The target was a DUF488 domain-containing protein from an Actinomycetota bacterium.

Target sequence: MQAIIECRGWRIMRRRSTSGTLFTIGYEGLSPGDLVKTLRHNGVELVLDVRQRASSRKAGFSKSVLKSNLEKHGISYQHFPELGSPPDLRKKYNADGDRAYFIRHYRNSLEGKGSILQELANLASTMPVALVCYEADPGHCHRSIVASEMARLSTPALQVQDL

Starting nanobody, numbered sequentially along its chain: DVQLVESGGGVVQPGGSLRLSCVASGYTDSQPYGGWYRQAPGKEREKVAHIITRNYKDYADSAKGRFTISRDESKNTVYLQMNSLRPEDTAAYYCRARTGSPAGSYWGQGTLVTVSS

Predicted starting complex, target first:
Amino acid sequence: MQAIIECRGWRIMRRRSTSGTLFTIGYEGLSPGDLVKTLRHNGVELVLDVRQRASSRKAGFSKSVLKSNLEKHGISYQHFPELGSPPDLRKKYNADGDRAYFIRHYRNSLEGKGSILQELANLASTMPVALVCYEADPGHCHRSIVASEMARLSTPALQVQDL
Amino acid sequence: DVQLVESGGGVVQPGGSLRLSCVASGYTDSQPYGGWYRQAPGKEREKVAHIITRNYKDYADSAKGRFTISRDESKNTVYLQMNSLRPEDTAAYYCRARTGSPAGSYWGQGTLVTVSS
Repeated sequence: MQAIIECRGWRIMRRRSTSGTLFTIGYEGLSPGDLVKTLRHNGVELVLDVRQRASSRKAGFSKSVLKSNLEKHGISYQHFPELGSPPDLRKKYNADGDRAYFIRHYRNSLEGKGSILQELANLASTMPVALVCYEADPGHCHRSIVASEMARLSTPALQVQDL
Repeated sequence: DVQLVESGGGVVQPGGSLRLSCVASGYTDSQPYGGWYRQAPGKEREKVAHIITRNYKDYADSAKGRFTISRDESKNTVYLQMNSLRPEDTAAYYCRARTGSPAGSYWGQGTLVTVSS
């Protein structure tokens, strides 16, 4: 019963080699149960939702439902809309596939956000966290850019693991 | 050695207030993770509140609107201000820190809060 505070639960979590690892995951093609299972398997304790809008036509992935489902399984949740991809930039990328333009302009949109990115990098260096957005392929999602920036801001650099 | 020392627990009537303190030492991190958890007899430990970043704090539904978590970085202290206390808030309250220098997850020994008339 006392798995979290008495020596069993928390020592088990401490022994996982997730310190210094930043996870990312996209929920495209996953059920809410699949997402939770994958996060728990990797020992994730906190989800950082980097969608501009935390609404979804896919059942179980709107902000309040996702938060409730994660917390029932011991995973904390926080939405960071300021780290989302601007809608016009996403629309342009969906239309023309210009990845270099997307990367450059998304990075520009992060100007002035160094403080929040540094705080999140510090958090990820001591706690197993995952960035969440929609796309299954991190190469088509701004989360890979967020992960890269957080990794660079940590010493030693965080290891990024796309789930 | 990282040490977390809780204080401020006690016996209080329903509707009363308490402020819990957690003084941390033995690390060099500037902003380690800090949070408060509680465990009532026969129940699993549950999150009460934690600080994610300076501007983002998260609270259990049972604590929202009544409890406030805060940190005084100059004193290495995390506080839990508990207002409008109810008998169901009776529990042992624990602070938690995660540090990188040294690396680890640490808990205090707990402070008991009893809410009864």

All structures and mutation effects described here were predicted by computation, and none was measured.

## Candidate 1: Ala103 to Gln

Mutating Ala103 to Gln in the binder's CDR3 greatly weakened predicted binding. The alanine had made no consistent contact with the target, and the variant could not be placed reliably, so the contacts did not explain the loss. The starting design remained the running best.

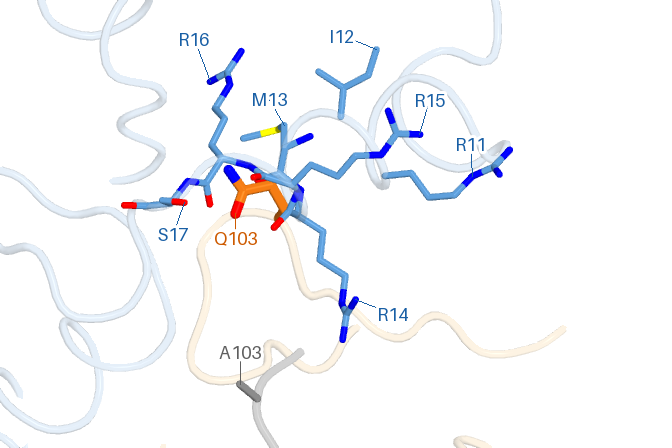
Ala103 to Gln, overlaid on the earlier pose near target residues Arg11 to Ser17, with the old side chain in gray, the new in orange and the target's residues in blue. The close-ups each come from a single predicted structure, whose polar contacts are dashed; a bond that most other predictions lack is treated as absent in the text.

## Candidate 2: Asp29 to Tyr

Predicted affinity after Asp29 to Tyr in CDR1 was sharply reduced. The aspartate had only grazed target Thr126, yet with tyrosine no dependable complex emerged. So faint a contact offered little explanation, and the mutation was dropped.

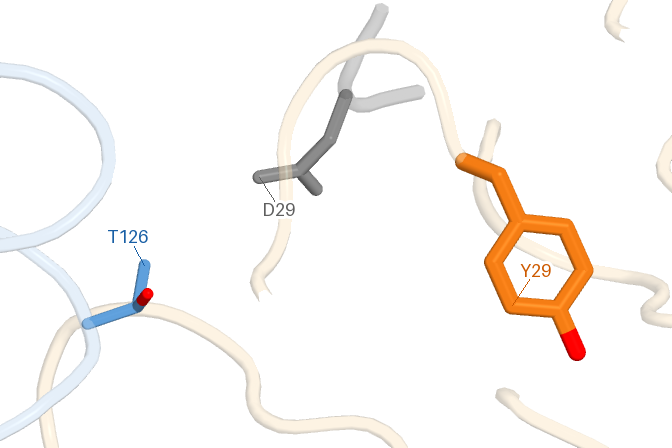
Asp29 to Tyr, overlaid on the earlier pose beside target Thr126.

## Candidate 3: Arg96 to Tyr

The computed effect of Arg96 to Tyr in CDR3 on affinity was strongly beneficial. The arginine had formed a salt bridge with target Glu45, whereas the tyrosine found no regular partner. As the binder shifted, its Lys47 lost a hydrogen bond to target Ser76 and approached the like charge of target Lys67, while its Ile52 and Arg98 stopped resting against target Leu46 and Thr126, respectively.

These losses did not account for the gain. Binder Arg98 still paired with target Glu45, so a second arginine there may have been dispensable. The Tyr96 design became the running best.

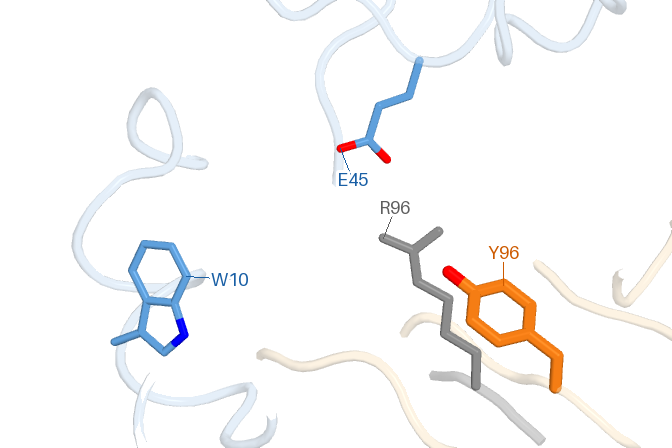
Arg96 to Tyr, with target Trp10 and Glu45.

## Candidate 4: Arg54 to Leu and Asp58 to Asn

The variant with Arg54 to Leu and Asp58 to Asn, both in CDR2, was predicted to be a weaker binder than the running best. Leu54 kept a backbone hydrogen bond to target Glu119 but lost the arginine's salt bridge and packing there. Asn58 gave up a salt bridge with target Lys67, escaped the like charge of target Glu71 and hydrogen-bonded to the backbone of target Tyr77.

The binder moved and recovered the contacts of Lys47, Ile52 and Arg98 lost in candidate 3. Losing the charge pairs may have outweighed this, though neither mutation could be blamed individually. The pair was not kept.

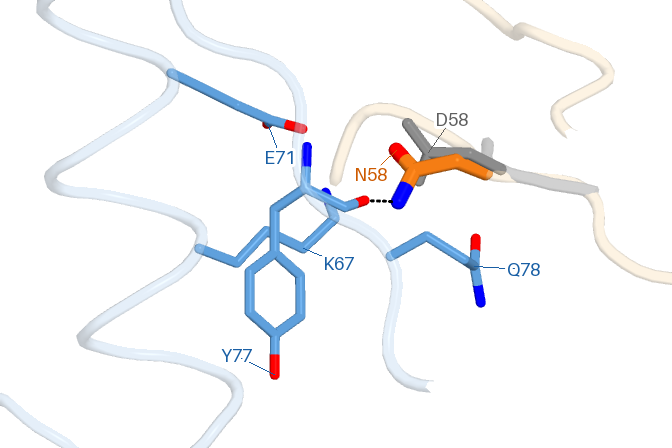
Asp58 to Asn, with target Lys67, Glu71, Tyr77 and Gln78.

## Candidate 5: Arg98 to Trp

The Arg98 to Trp mutant was expected to bind far less avidly than the running best. Although close to the like charge of target Arg15, this CDR3 arginine had paired with target Glu45, hydrogen-bonded to the backbone of Thr126 and leaned on Met127. Tryptophan lay against target Glu45, Met127 and Pro128 in an altered pose that brought binder Tyr94 onto target Trp10. The added packing apparently could not replace the arginine's charge and hydrogen bonding, and Arg98 stayed.

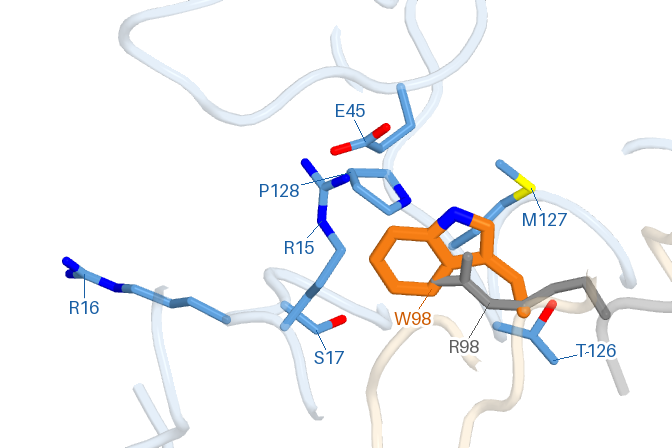
Arg98 to Trp, with target Arg15, Glu45, Thr126, Met127 and Pro128.

## Candidate 6: Arg54 to Leu and Tyr56 to Phe

Combining Arg54 to Leu with Tyr56 to Phe in CDR2 severely weakened modelled binding. Arg54 had formed a salt bridge with target Glu119. Tyr56 had nestled against target Gln78, Phe80, Glu82 and Ile116, with a hydrogen bond to Glu82. The variant had no trustworthy bound arrangement, and the cost could not be divided between the mutations. The running best was unchanged.

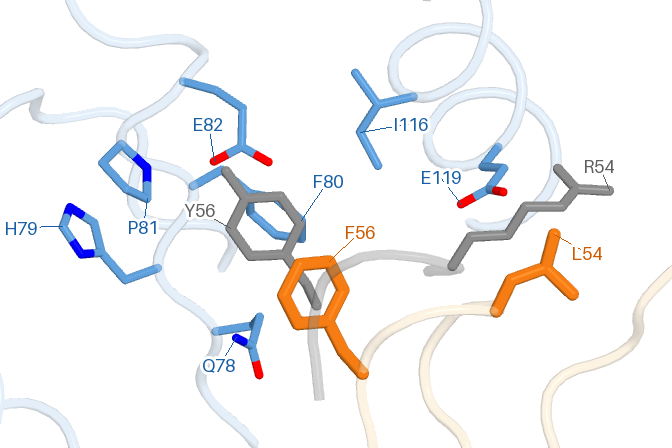
Tyr56 to Phe and Arg54 to Leu, with target Gln78, Phe80, Glu82, Ile116 and Glu119.

## Candidate 7: Tyr56 to Phe and Arg98 to Trp

After Tyr56 to Phe and Arg98 to Trp, computed affinity was greatly reduced. The mutations removed the groups that had engaged target Glu82 and Glu45, and the binder's placement became uncertain. Trp98 had already been very costly alone, so this discarded pair revealed little about Phe56.

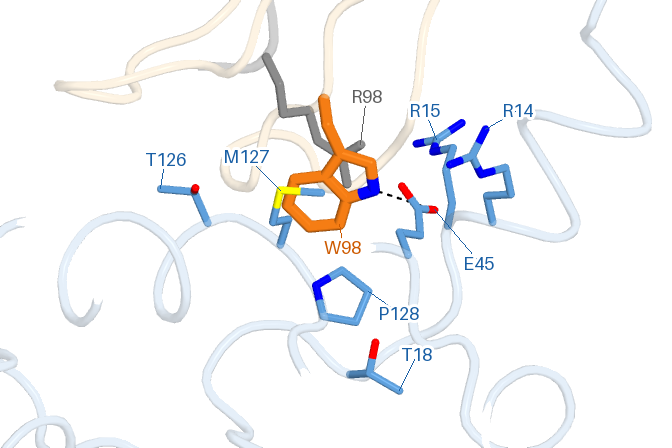
Arg98 to Trp, with target Arg14, Arg15, Glu45, Thr126 and Met127.

## Candidate 8: Ala103 to Tyr

Essentially no effect on affinity was expected from Ala103 to Tyr. Where alanine had lacked a lasting contact, tyrosine hydrogen-bonded to target Arg15 and lay against target Arg15, Ser19 and Thr126. The new contacts brought no clear advantage, and Ala103 was retained. Tolerance of so large a ring suggested that bulk alone had not caused the loss with glutamine.

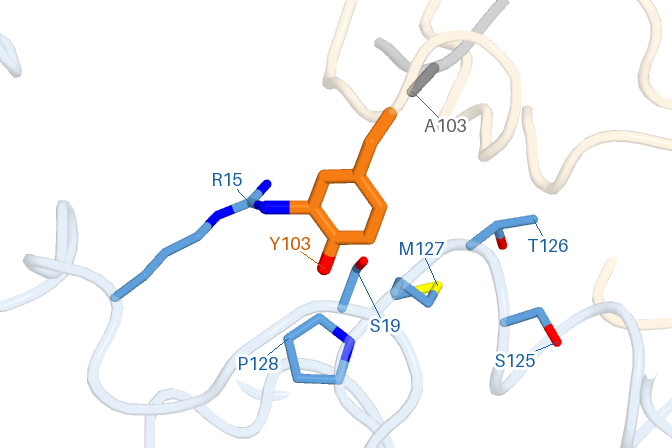
Ala103 to Tyr, with target Arg15, Ser19 and Thr126.

## Candidate 9: Thr99 to Ile and Gly104 to Val

The variant carrying Thr99 to Ile and Gly104 to Val in CDR3 was modelled as a much weaker binder than the running best. Thr99 had merely brushed target Thr126, and neither Gly104 nor the new residues engaged the target consistently. The binder repositioned, bringing its Ala103 against target Thr126 and breaking the hydrogen bond from its Arg98 to that residue's backbone. The substitutions may have reshaped the loop, an indirect effect that could not be assigned to either one. Both were dropped.

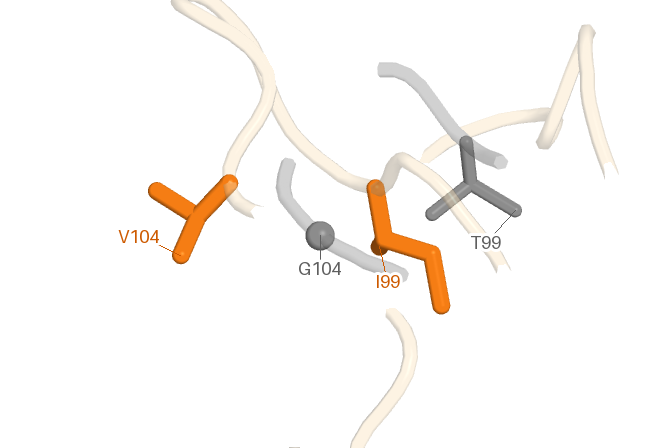
Thr99 to Ile and Gly104 to Val, with no target residue near enough to draw.

## Candidate 10: Thr53 to Val and Lys57 to Thr

With Thr53 to Val and Lys57 to Thr in CDR2, the mutant was predicted to bind less avidly than the running best. Thr53 had touched target Ile116 and Glu119, while valine reached target Phe80, Glu119, Leu120 and Leu123. Binder position 57 only skimmed target Gln78 before and after.

In the adjusted pose, binder Ile52 and Arg98 regained packing with target Leu46 and Thr126, but binder Tyr56 no longer pressed against target Glu82. That disturbance may have contributed, though the mutations were not separated. The pair was set aside.

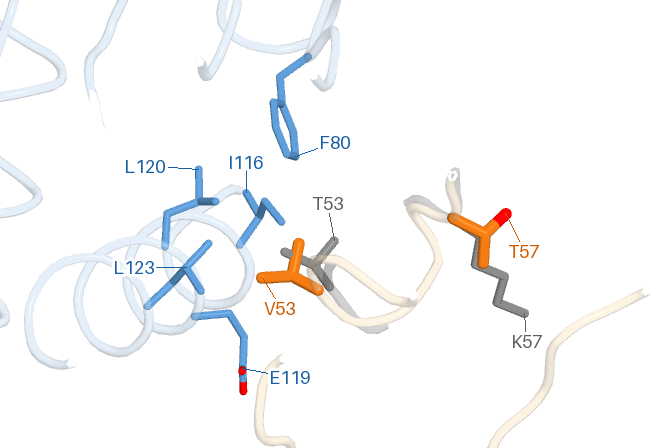
Thr53 to Val and Lys57 to Thr, with target Phe80, Ile116, Glu119, Leu120 and Leu123.

## Candidate 11: Pro102 to Arg

Pro102 to Arg in CDR3 weakened predicted binding by a wide margin. Proline had held no stable contact. In a changed pose, arginine met target Gly20 and Ser125 through Pro128, and hydrogen-bonded to the backbones of target Thr21, Ala124 and Met127. These additions did not explain the decline; possibly the rigid proline had supported a useful loop shape. Pro102 stayed.

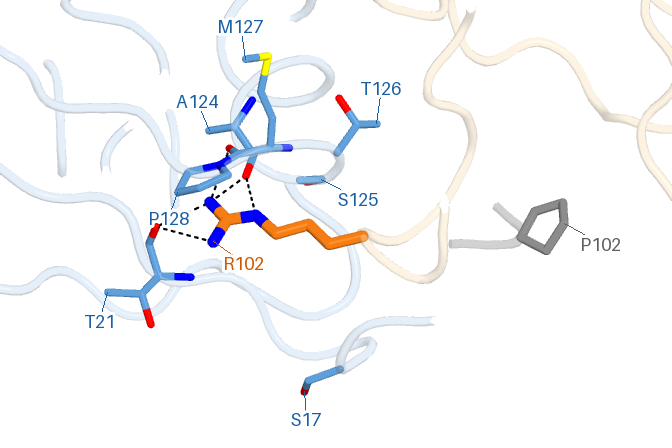
Pro102 to Arg, with the old binder overlaid on the new pose near target Thr21 and Ala124 through Pro128.

## Candidate 12: Ile52 to Lys and Tyr56 to Met

Expected affinity after Ile52 to Lys and Tyr56 to Met fell steeply. Both original CDR2 residues had rested on target Gln78, and the variant gave no credible binding mode. Adding a charge at a packing position, removing the tyrosine's ring and hydroxyl, or both could have been responsible. Neither mutation was carried forward.

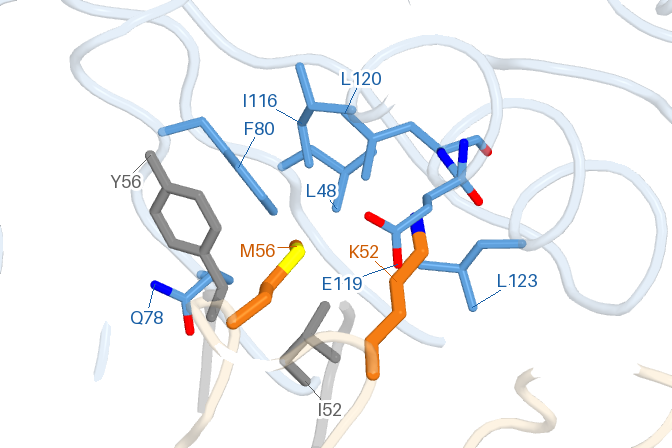
Tyr56 to Met and Ile52 to Lys, overlaid on the earlier pose near target Leu48, Gln78, Phe80 and Ile116.

## Candidate 13: Tyr56 to Phe

The predicted effect of Tyr56 to Phe alone on affinity was highly detrimental. Phenylalanine preserved the ring and removed only the hydroxyl, yet the binder could no longer be positioned with confidence. This pointed to the hydrogen bond with target Glu82 as an important anchor, and suggested that Phe56 could have sufficed for the losses in candidates 6 and 7. Tyr56 was retained.

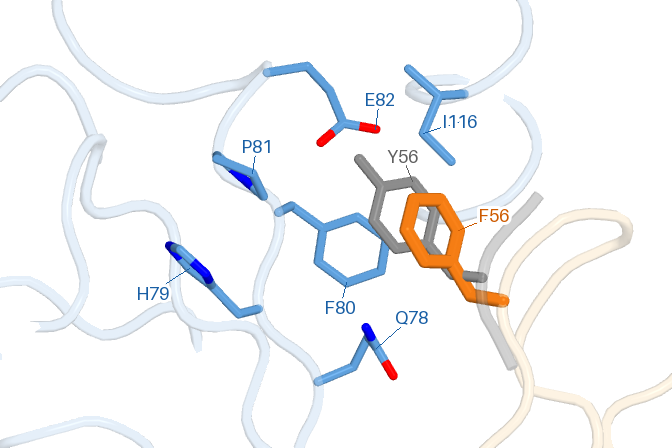
Tyr56 to Phe, with target Gln78, Phe80, Glu82 and Ile116.

## Candidate 14: Tyr56 to Phe and Arg98 to Lys

The Tyr56 to Phe and Arg98 to Lys variant was computed to be a far weaker binder than the running best. Lysine preserved the charge that had paired with target Glu45, but no reliable structure showed whether the pairing survived. Because Phe56 was so damaging alone, lysine's suitability remained open. The running best stood.

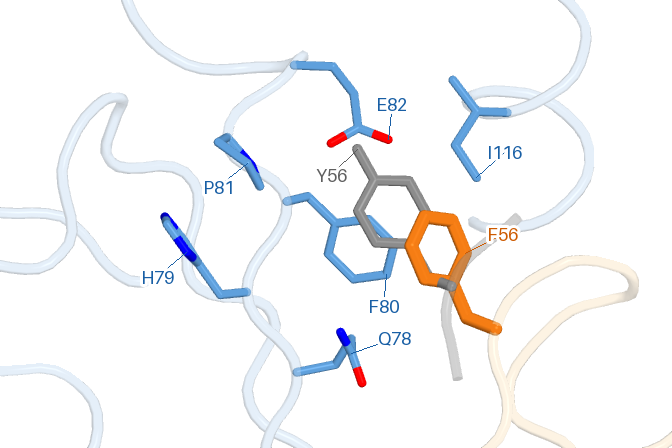
Tyr56 to Phe, beside target Gln78 through Glu82 and Ile116.

## Candidate 15: Thr53 to Val and Arg54 to Leu

The mutant combining Thr53 to Val and Arg54 to Leu was expected to bind more avidly than the running best. Val53 stayed against target Glu119 and exchanged target Ile116 for Leu123. Leu54 surrendered the salt bridge and backbone hydrogen bond to target Glu119, lying instead against that residue and target Ile116.

As the binder resettled, its Pro32 replaced its Tyr33 on target Leu123, its His50 and the backbone of its Lys57 gained hydrogen bonds to target Gln78, and its Lys47 moved away from target Lys67. Nonpolar side chains plausibly suited this partly hydrophobic helix face. However, each mutation had appeared in losing combinations and neither was tested alone, so the credit belonged to the pair. Both were kept.

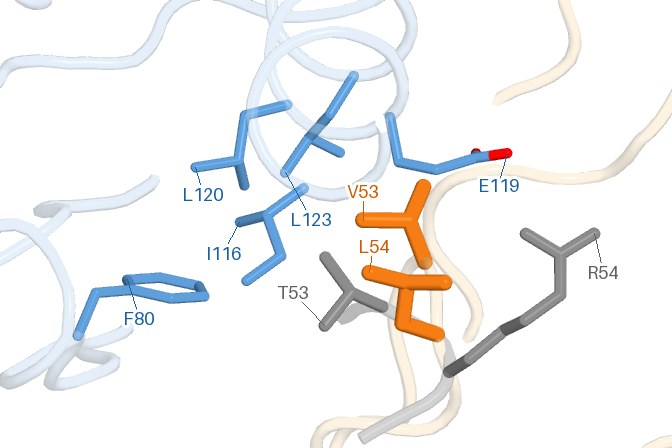
Thr53 to Val and Arg54 to Leu, with target Phe80, Ile116, Glu119, Leu120 and Leu123.

## The resulting design

Candidate 15 was the best overall, carrying Thr53 to Val, Arg54 to Leu and Arg96 to Tyr. It was predicted to bind far better than the starting design, with a confidently modelled interface in which binder Tyr96 now hydrogen-bonded to target Glu45.

Final sequence: DVQLVESGGGVVQPGGSLRLSCVASGYTDSQPYGGWYRQAPGKEREKVAHIIVLNYKDYADSAKGRFTISRDESKNTVYLQMNSLRPEDTAAYYCYARTGSPAGSYWGQGTLVTVSS

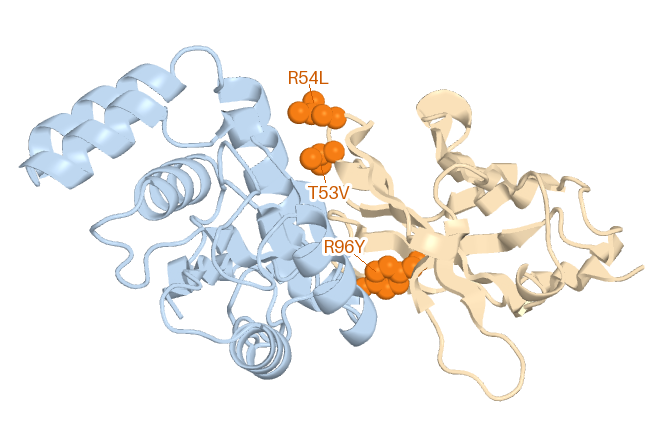
The whole final complex, with the target in pale blue, the binder in pale orange and side chains that differ from the start as orange spheres.

## What the predictions favored

The clearest preferences were for tyrosine at binder position 56, its ring against target Gln78 and Phe80 and its hydroxyl reaching Glu82, and for arginine over tryptophan at 98, engaging target Glu45 and the Thr126 backbone. The predictions also favored tyrosine over arginine at 96, and valine and leucine together at 53 and 54 against the target helix bearing Ile116, Glu119 and Leu123.

Supporting contacts, none tested in isolation, included binder His50, Ile52 and Lys57 around target Gln78, and binder Pro32 and Tyr33 against target Leu123, Leu46 and Met127. Salt bridges joined binder Lys47 to target Glu71, and binder Asp58 and Asp61 to target Lys67.

The predictions argued against removing the Tyr56 hydroxyl, and against binder Tyr29, Arg102, Gln103 or Ile99 with Val104, even though those positions had scarcely touched the target. They favored preserving the polar anchors and the CDR3 residues from 98 to 104 over simply adding contacts.